Substitutions in an antibody Fv modelled against CyaY

The starting design is an antibody Fv that sits across a sheet of the iron donor protein CyaY from Myxococcota, reaching into the adjoining loops.

Target: MSEEKLAEAVFERLAAQELHELLEALVDCGEEVDPDLQSGVLTLEFEDGSQYVLNSHRAARQIWMAAEQTAWHFDYQRSTTRWIAVQTGVELRAELSAAMSRKLGATVKLAVTV

Starting design: VH: QVQLQQSGPGLVKPSGTLSLTCAVSGASISNGFLWSWVRQSPGRGLEWIGGIYADGKTSYSPSLKSRVTMSVDQPKNQFSLHLTSVTAADTAVYYCARGIFGFDYWGQGTLVTVSS VL: DIQLTQSPSSLSVSVGDRVTITCRASQAIDNELAWYQQKPGKAPKLLLYAVSLLQSGVPSRFSGSGSGTDFTLTISSLQPEDFATYYCQHYDDYYFFGGGTKVEIK

Structure prediction before any mutation:
Amino acid sequence: MSEEKLAEAVFERLAAQELHELLEALVDCGEEVDPDLQSGVLTLEFEDGSQYVLNSHRAARQIWMAAEQTAWHFDYQRSTTRWIAVQTGVELRAELSAAMSRKLGATVKLAVTV
Amino acid sequence: QVQLQQSGPGLVKPSGTLSLTCAVSGASISNGFLWSWVRQSPGRGLEWIGGIYADGKTSYSPSLKSRVTMSVDQPKNQFSLHLTSVTAADTAVYYCARGIFGFDYWGQGTLVTVSS
Amino acid sequence: DIQLTQSPSSLSVSVGDRVTITCRASQAIDNELAWYQQKPGKAPKLLLYAVSLLQSGVPSRFSGSGSGTDFTLTISSLQPEDFATYYCQHYDDYYFFGGGTKVEIK
């Protein structure tokens, strides 16, 4: 795995874009979740009051997600323009939709843009 | 729910090694969180010592790095602190803690006294 | 290394007062800033993370704000259970704490 870091400004732009696009996909998916993007932090509130949280982590050049008593760390993969979980090699939207599907008891699909 | 239970001796001789263990229940230690140790001297503030991920990656406070090691025992769902060459300045309450966006769960605290 | 300086180091206040505590970073930070409450003999309790996000179970009278180098914890109407020491923390490469602010009864 390459240890090359993105320039800070490039990372910040890419991470902000991903969180914004996730918000749009979550609004569009029609599931019973209350997504909110505030000060660069994406939160998903479920009917039982529990939350998933996604934020960028500047020093690591990663997007971090807390869900299901688990933390995911996503690296940006330049070749695919996707964010990939360090732990699993799975793309961020796939990890998030799988977590949401487990939470809601129904298949959740998040639109892939581009 | 998630609980962090500390164990280890509360008295350590000067020049010895301080060793503490934190047992995690209600969650898997292999869940991507940073597992940390924090200490607090009497009348002083909180000092982060360092942390470890389940894969063994560590981050240590620069001021303590030369004397600190940490380890994870995944089968036992535990992580540990070793601080070598202790002096009276290392007398403190030691906490284990977990987090990703700040530390959301903490152990009960262990007073460790460095004295002959 | 980023140092966090809290002010004031202590304050005497009455129930019902609006309390403001500041945390100043030695250089600009993004949003990885948390606030903790600690009562004597107890471990710290996380109040806020990401500057302004309230941890589950924390009363809404606690709020956070700030950017760059200057951050603030506000208690809108102090309750008897809020007398404690408060710490800020930057959680980036290192997880360093501020020096603390003791909030005590007038």
């Amino acid at each position: 795995m390459s240890e090359e870091k993105l320039a800070e400004a490039v990372f910040e732009r890419l991470a902000a874009q991903e969180l914004h696009e996730l918000l749009e996909a979550l609004v569009d998916c029609g599931e019973e979740v209350d997504p909110d993007l505030q000060s660069g932090v994406l939160t998903l509130e479920f009917e039982d009051g529990s939350q998933y949280v996604l934020n960028s982590h500047r020093a690591a050049r990663q997007i971090w997600m807390a869900a299901e008593q688990t933390a995911w760390h996503f690296d940006y993969q330049r070749s695919t323009t996707r964010w990939i979980a360090v732990q699993t090699g799975v793309e961020l939207r796939a990890e998030l939709s799988a977590a949401m599907s487990r939470k809601l008891g129904a298949t959740v699909k998040l639109a892939v843009t581009v | 729910q998630v609980q962090l239970q500390q164990s280890g001796p509360g008295l350590v001789k000067p020049s010895g090694t301080l060793s503490l263990t934190c047992a995690v229940s209600g969650a898997s230690i292999s869940n991507g969180f940073l597992w940390s140790w924090v200490r607090q001297s009497p009348g002083r503030g909180l000092e982060w010592i360092g942390g470890i991920y389940a894969d063994g990656k560590t981050s240590y406070s620069p001021s303590l790095k030369s004397r600190v090691t940490m380890s994870v025992d995944q089968p036992k769902n535990q992580f540990s602190l070793h601080l070598t060459s202790v002096t009276a300045a290392d007398t403190a309450v030691y906490y284990c803690a977990r987090g990703i966006f700040g530390f959301d769960y903490w152990g009960q605290g262990t007073l460790v006294t460095v004295s002959s | 290394d980023i140092q966090l300086t809290q002010s004031p180091s202590s304050l005497s206040v009455s129930v019902g007062d609006r309390v403001t505590i500041t945390c100043r970073a030695s250089q600009a930070i993004d949003n990885e800033l948390a606030w903790y409450q600690q009562k004597p003999g107890k471990a710290p309790k996380l109040l806020l993370y990401a500057v302004s996000l309230l941890q589950s179970g924390v009363p809404s009278r606690f709020s956070g704000s700030g950017s760059g180098t200057d951050f603030t914890l506000t208690i809108s109407s102090l309750q008897p259970e809020d007398f404690a020491t408060y710490y800020c923390q930057h959680y980036d490469d290192y997880y360093f704490f501020g020096g603390g602010t003791k909030v005590e009864i007038k």

All structures and changes in binding come from a computational model that assesses predicted interfaces, and none is measured. Heavy- and light-chain residues carry the prefixes H: and L:, target residues have none, and numbering runs sequentially along each chain. CDR-H3 rests on the strands around W64, CDR-H1 runs alongside Q69 to H73, and the light chain spans S39, V41, N55 and A59. Each candidate is built on and compared with the working design, the best so far.

The first candidate is H:N31D + L:E32W. H:N31 hydrogen-bonds to the backbone of Q69 and A71, while L:E32 grazes S56, H57 and R58. The pair is predicted to destabilize the complex greatly. No reliable pose emerges, so the added charge and the bulky indole cannot be judged separately.

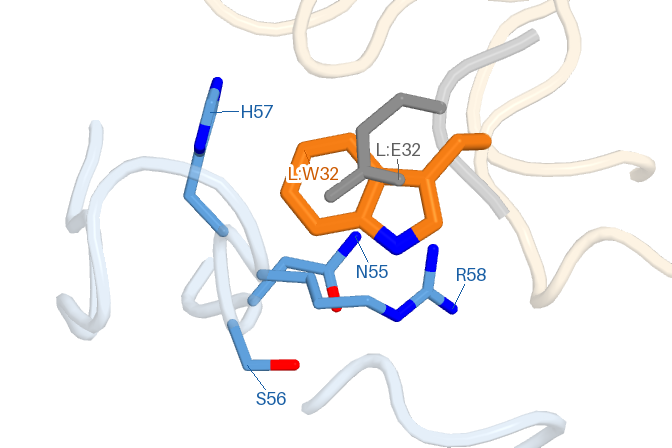
L:E32W beside N55, S56, H57 and R58, with the old side chain gray, the new one orange and target residues blue. Here and below, any dashes link polar atoms that lie close in one sampled model; the text goes by what most predictions agree on, which may be fewer bonds.

L:I29L alters a CDR-L1 residue that only brushes R58. Predicted stability is essentially unchanged, and isoleucine stays. Leucine makes no persistent contact, suggesting that this position contributes little directly.

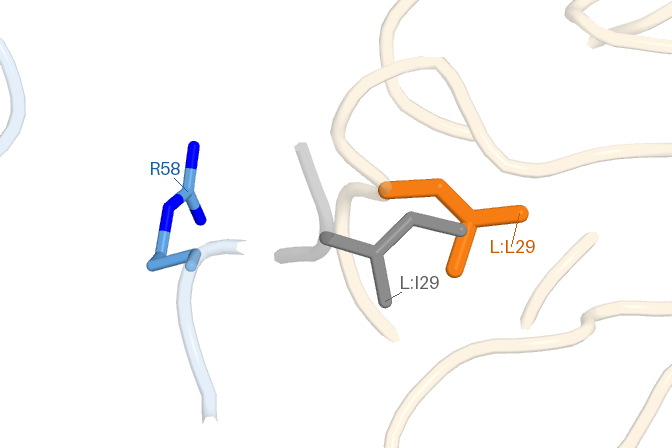
L:I29L near R58.

L:D93E lengthens an acidic CDR-L3 side chain that lies against A59. It is predicted to stabilize the complex and enters the working design. Glutamate hardly reaches A59, so the contacts leave the gain unexplained.

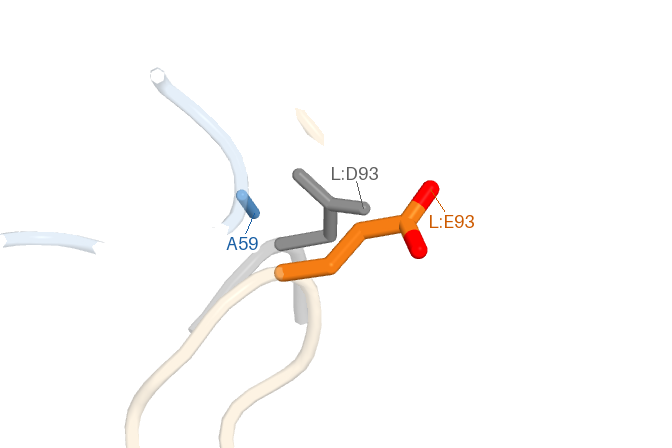
L:D93E near A59.

H:F101L + L:N31V replaces a ring resting on V53, N55 and W64 and an amide hydrogen-bonded to N55 and the S39 backbone. Severe destabilization is predicted. The model finds no dependable pose, perhaps because aromatic packing and polar anchoring are removed together.

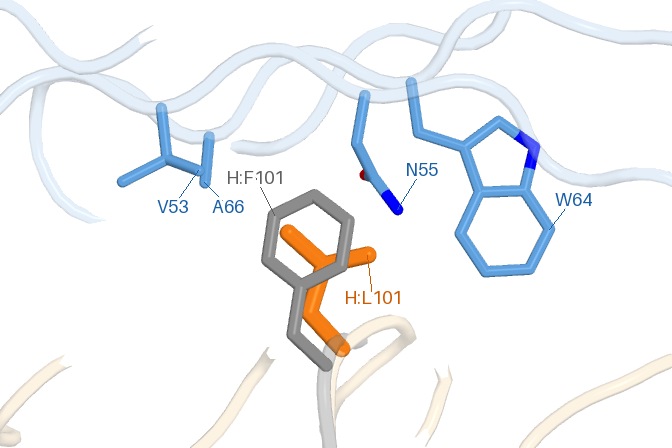
H:F101L with V53, N55, W64 and A66.

In CDR-H3, H:I100F replaces a branched side chain touching W64, A66 and A71. This is predicted to stabilize the complex strongly and is carried forward. The ring keeps those contacts and adds M65 and H73, probably covering this largely nonpolar patch more fully. Elsewhere, L:E32 gains a hydrogen bond to H57, and L:L53 shifts from V41 to T43.

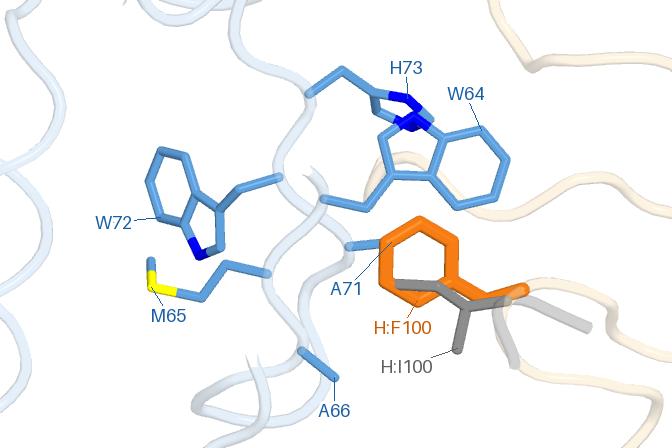
H:I100F with W64, M65, A66, A71 and H73.

H:F101G + L:E32N removes the ring lying on V53, N55, W64 and A66 and shortens the glutamate bonded to H57. The complex is predicted to be far less stable. Asparagine bonds to N55 and the S56 backbone, but glycine holds no steady contact and L:N31 loses its bond to N55. The new polar contacts apparently cannot offset the losses.

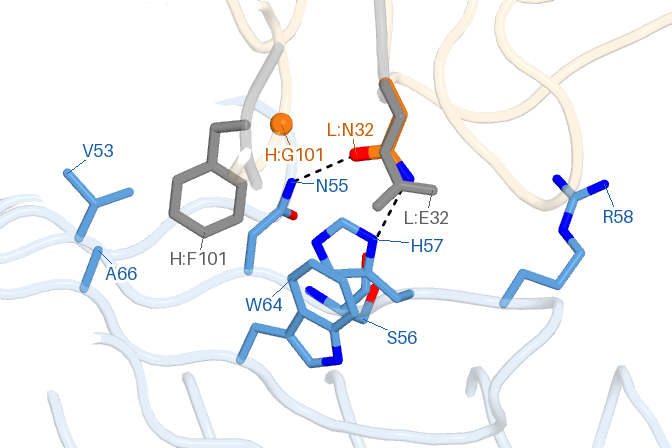
H:F101G + L:E32N with V53, N55, S56, H57 and W64.

L:D30E extends a carboxylate that sits near the like-charged E12. The model predicts destabilization. Glutamate reaches R58 but remains close to E12, and L:E32 loses its bond to H57, so the extra length may disturb the loop without relieving repulsion.

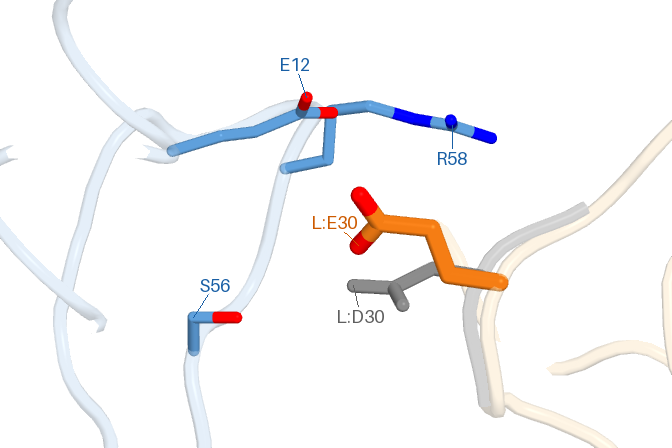
L:D30E with E12, S56 and R58.

H:F100E puts an acid in place of the ring contacting W64, M65, A66, A71 and H73. It too is predicted to destabilize the complex. Glutamate hydrogen-bonds to H73 but gives up M65 and A66, while H:G32 loses its own bond to H73. A charge probably suits this patch less well than a broad hydrophobic face.

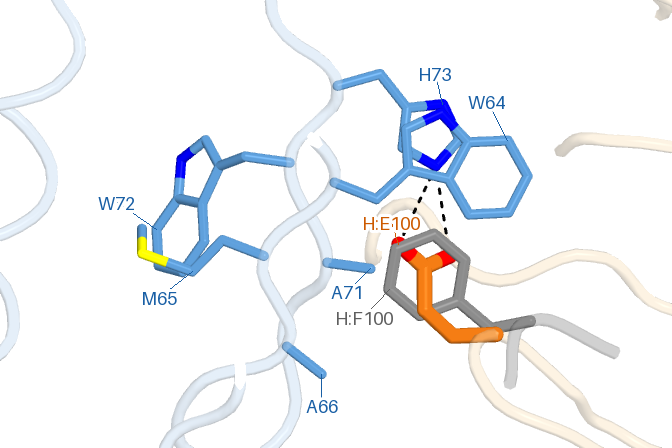
H:F100E with W64, M65, A66, A71 and H73.

H:Y105L changes a CDR-H3 residue that skims Q69. The prediction shows no appreciable change in stability, so tyrosine is kept. Leucine has no lasting target contact, consistent with a peripheral position.

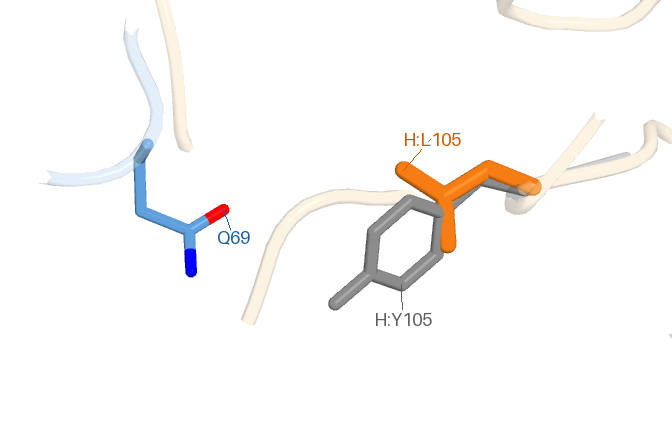
H:Y105L near Q69.

H:F101L is next tried alone, at the ring covering V53, N55, W64 and A66. A large destabilization is predicted. Leucine retains only N55, and neighboring contacts rearrange, with L:N31 losing its bond to that residue. Hydrophobicity alone seems insufficient without the ring's reach.

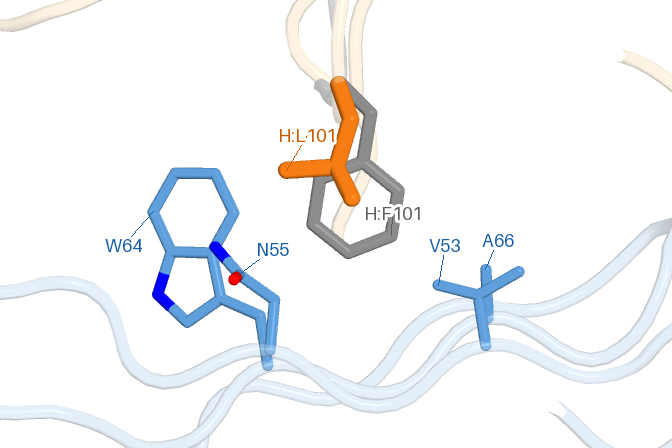
H:F101L with V53, N55, W64 and A66.

L:L53I + L:Y91N changes a CDR-L2 leucine resting on T43 and a CDR-L3 tyrosine at the edge of H57. Together they are predicted to stabilize the complex, and both are retained. Isoleucine settles on V41, asparagine remains marginal to H57, and H:F100 slips off H73. Pairing two branched hydrophobic side chains may help, but neither substitution is tested alone.

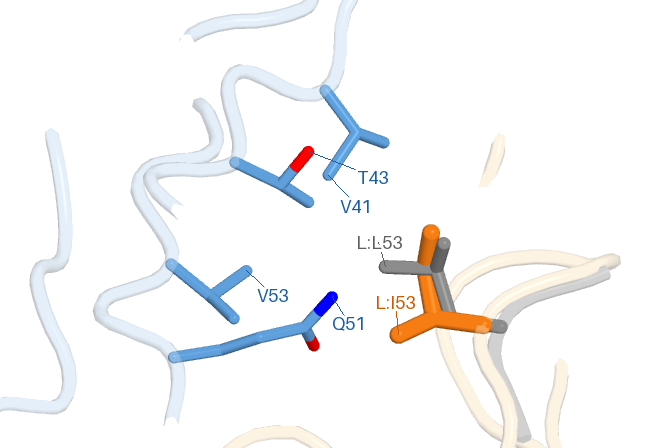
L:L53I with V41, T43 and V53.

H:G32Y + H:R98H replaces a glycine whose backbone bonds to H73 and an arginine now barely reaching Q69. The pair is predicted to destabilize the complex severely. No trustworthy pose results; tyrosine might crowd the closely approaching backbones, though losing arginine could also matter.

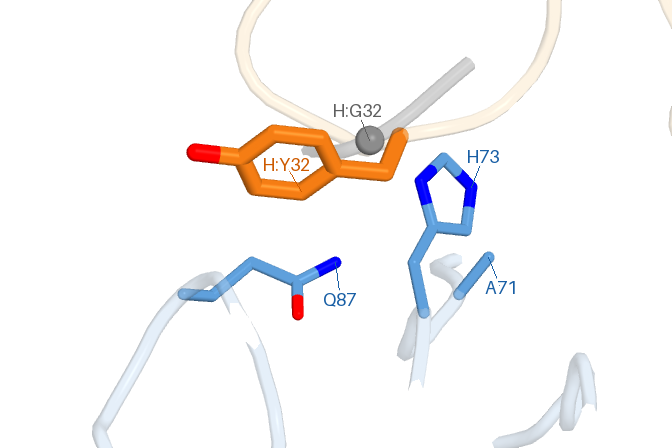
H:G32Y with A71, H73 and Q87.

H:F100I + L:A50Y restores isoleucine over W64, M65, A66 and A71 and enlarges an alanine touching V41. Predicted stability falls sharply. The pose is unresolved, but the reversal gives up an earlier gain, and tyrosine may be too large beside V41.

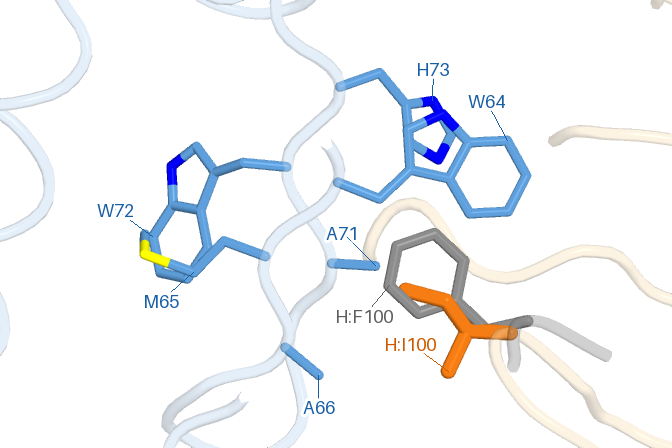
H:F100I with W64, M65, A66 and A71.

H:G32N + L:E32S changes the glycine bonded to H73 and the glutamate now bonded to H57 and the R58 backbone. Strong destabilization is again predicted. Asparagine keeps the H73 bond and adds bonds to Q87 and the A71 backbone, but H:N31 loses its A71 bond, and serine only brushes N55 and S56. Losing the glutamate's bonds or the glycine's conformational freedom could outweigh the additions.

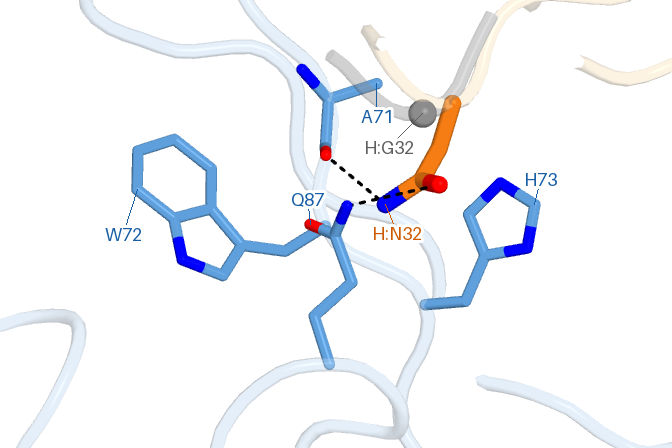
H:G32N with A71, H73 and Q87.

H:R98L + L:Y49F alters the arginine grazing Q69 and a framework tyrosine lying on V53. The complex is predicted to become much less stable. Phenylalanine still meets V53 and leucine has no consistent contact, changes too small to explain the result. The arginine or the lost hydroxyl may support loop shape.

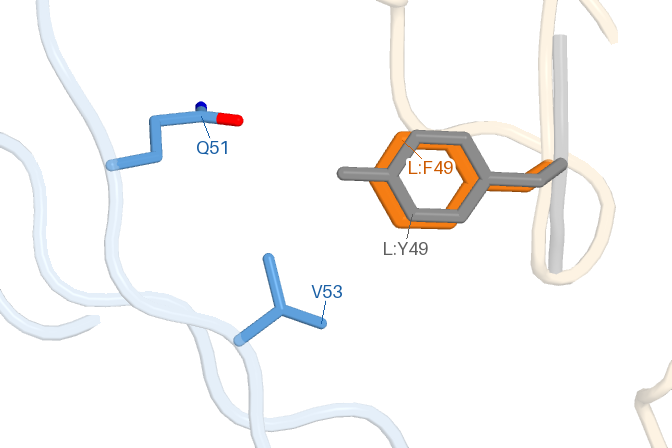
L:Y49F with Q51 and V53.

H:Y53L + H:F100L replaces two rings, one in CDR-H2 against H73 and one over W64, M65, A66 and A71. This candidate is predicted to destabilize the complex. The leucines preserve those contacts except M65, while H:F101 loses A66 and L:D92 gains R58. Thinner aromatic packing is a plausible cause, though the two effects are inseparable.

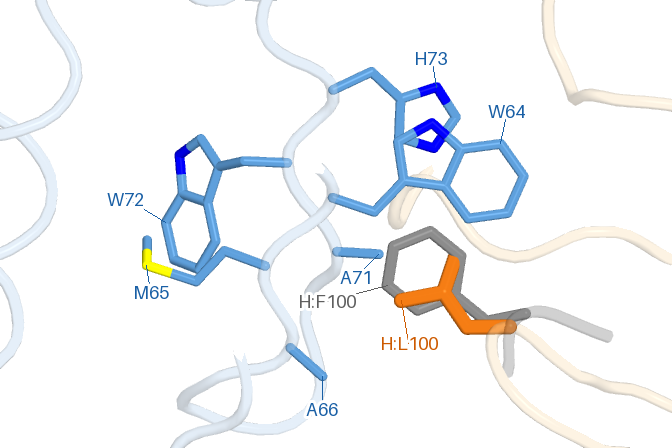
H:F100L with W64, M65, A66 and A71.

H:F33L changes the CDR-H1 ring spanning Q69, T70 and A71. By itself it is predicted to cause a large destabilization. Leucine touches only A71, and although H:F100 regains H73, the loop-to-strand stretch appears to need the wider side chain.

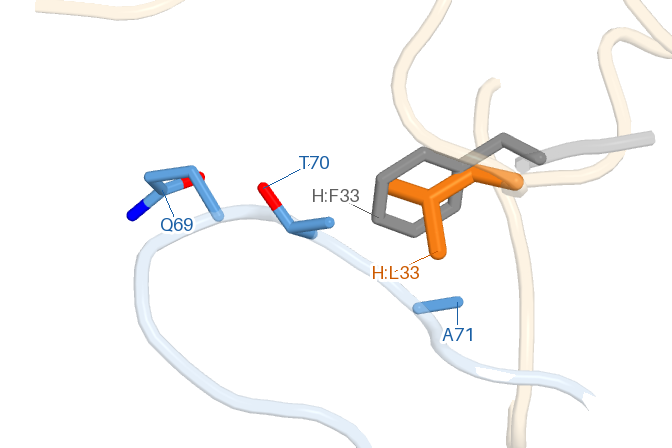
H:F33L with Q69, T70 and A71.

H:F101H offers a smaller, polar ring to V53, N55, W64 and A66, the partners of the phenylalanine. The model predicts a far less stable complex. Histidine keeps V53 and N55 but loses W64 and A66, and L:D92 detaches from H57 and A59. Aromaticity evidently needs to come with enough nonpolar surface.

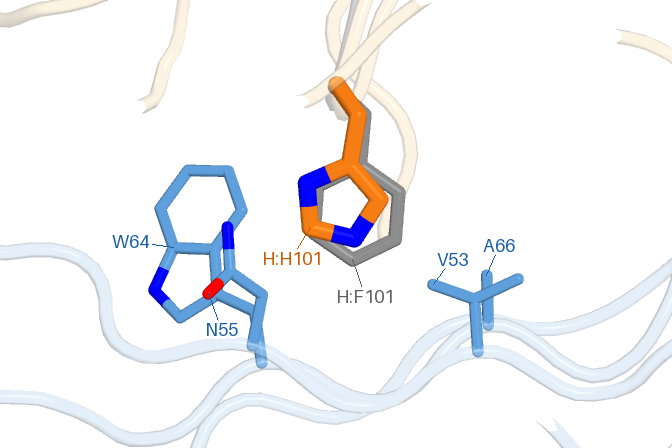
H:F101H with V53, N55, W64 and A66.

The best design overall carries H:I100F + L:L53I + L:Y91N + L:D93E. Its interface is modelled with confidence, and the complex is predicted to be much more stable than at the start.

Final design: VH: QVQLQQSGPGLVKPSGTLSLTCAVSGASISNGFLWSWVRQSPGRGLEWIGGIYADGKTSYSPSLKSRVTMSVDQPKNQFSLHLTSVTAADTAVYYCARGFFGFDYWGQGTLVTVSS VL: DIQLTQSPSSLSVSVGDRVTITCRASQAIDNELAWYQQKPGKAPKLLLYAVSILQSGVPSRFSGSGSGTDFTLTISSLQPEDFATYYCQHNDEYYFFGGGTKVEIK

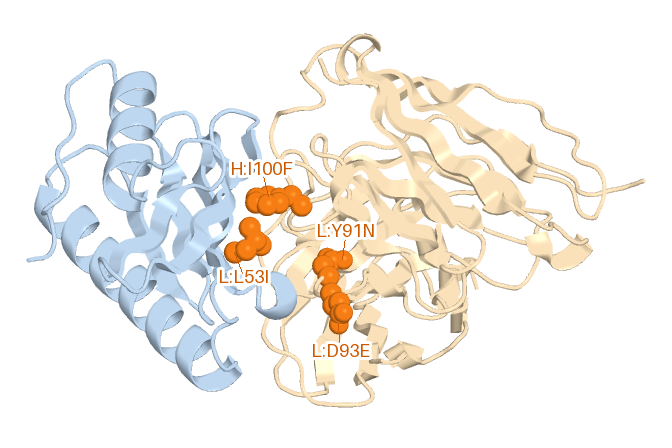
The final complex, with the target pale blue, the binder pale orange and side chains differing from the start as orange spheres.

Against this target, the predictions favor three phenylalanines: H:F100 over W64, M65, A66 and A71, H:F101 over V53, N55, W64 and A66, and H:F33 along Q69 to A71. Each position has a single-substitution comparison supporting the ring, and smaller or more polar alternatives fare worse.

Around this core, the favored design keeps backbone hydrogen bonds from H:N31 and H:G32, polar contacts from L:N31, L:E32 and L:D92 to S39 and the N55 to A59 stretch, and compact hydrophobic residues at L:A50 and L:I53 against V41. It also keeps H:Y53, H:R98 and L:Y49, although the evidence for these surrounding positions comes from paired substitutions or contacts alone. Glutamate is preferred at L:93, while L:29 and H:105 tolerate leucine. The predictions argue against trimming the core rings, placing an acid at H:100 or lengthening the acid near E12 and, less certainly, against enlarging H:G32 or L:A50 or replacing L:E32.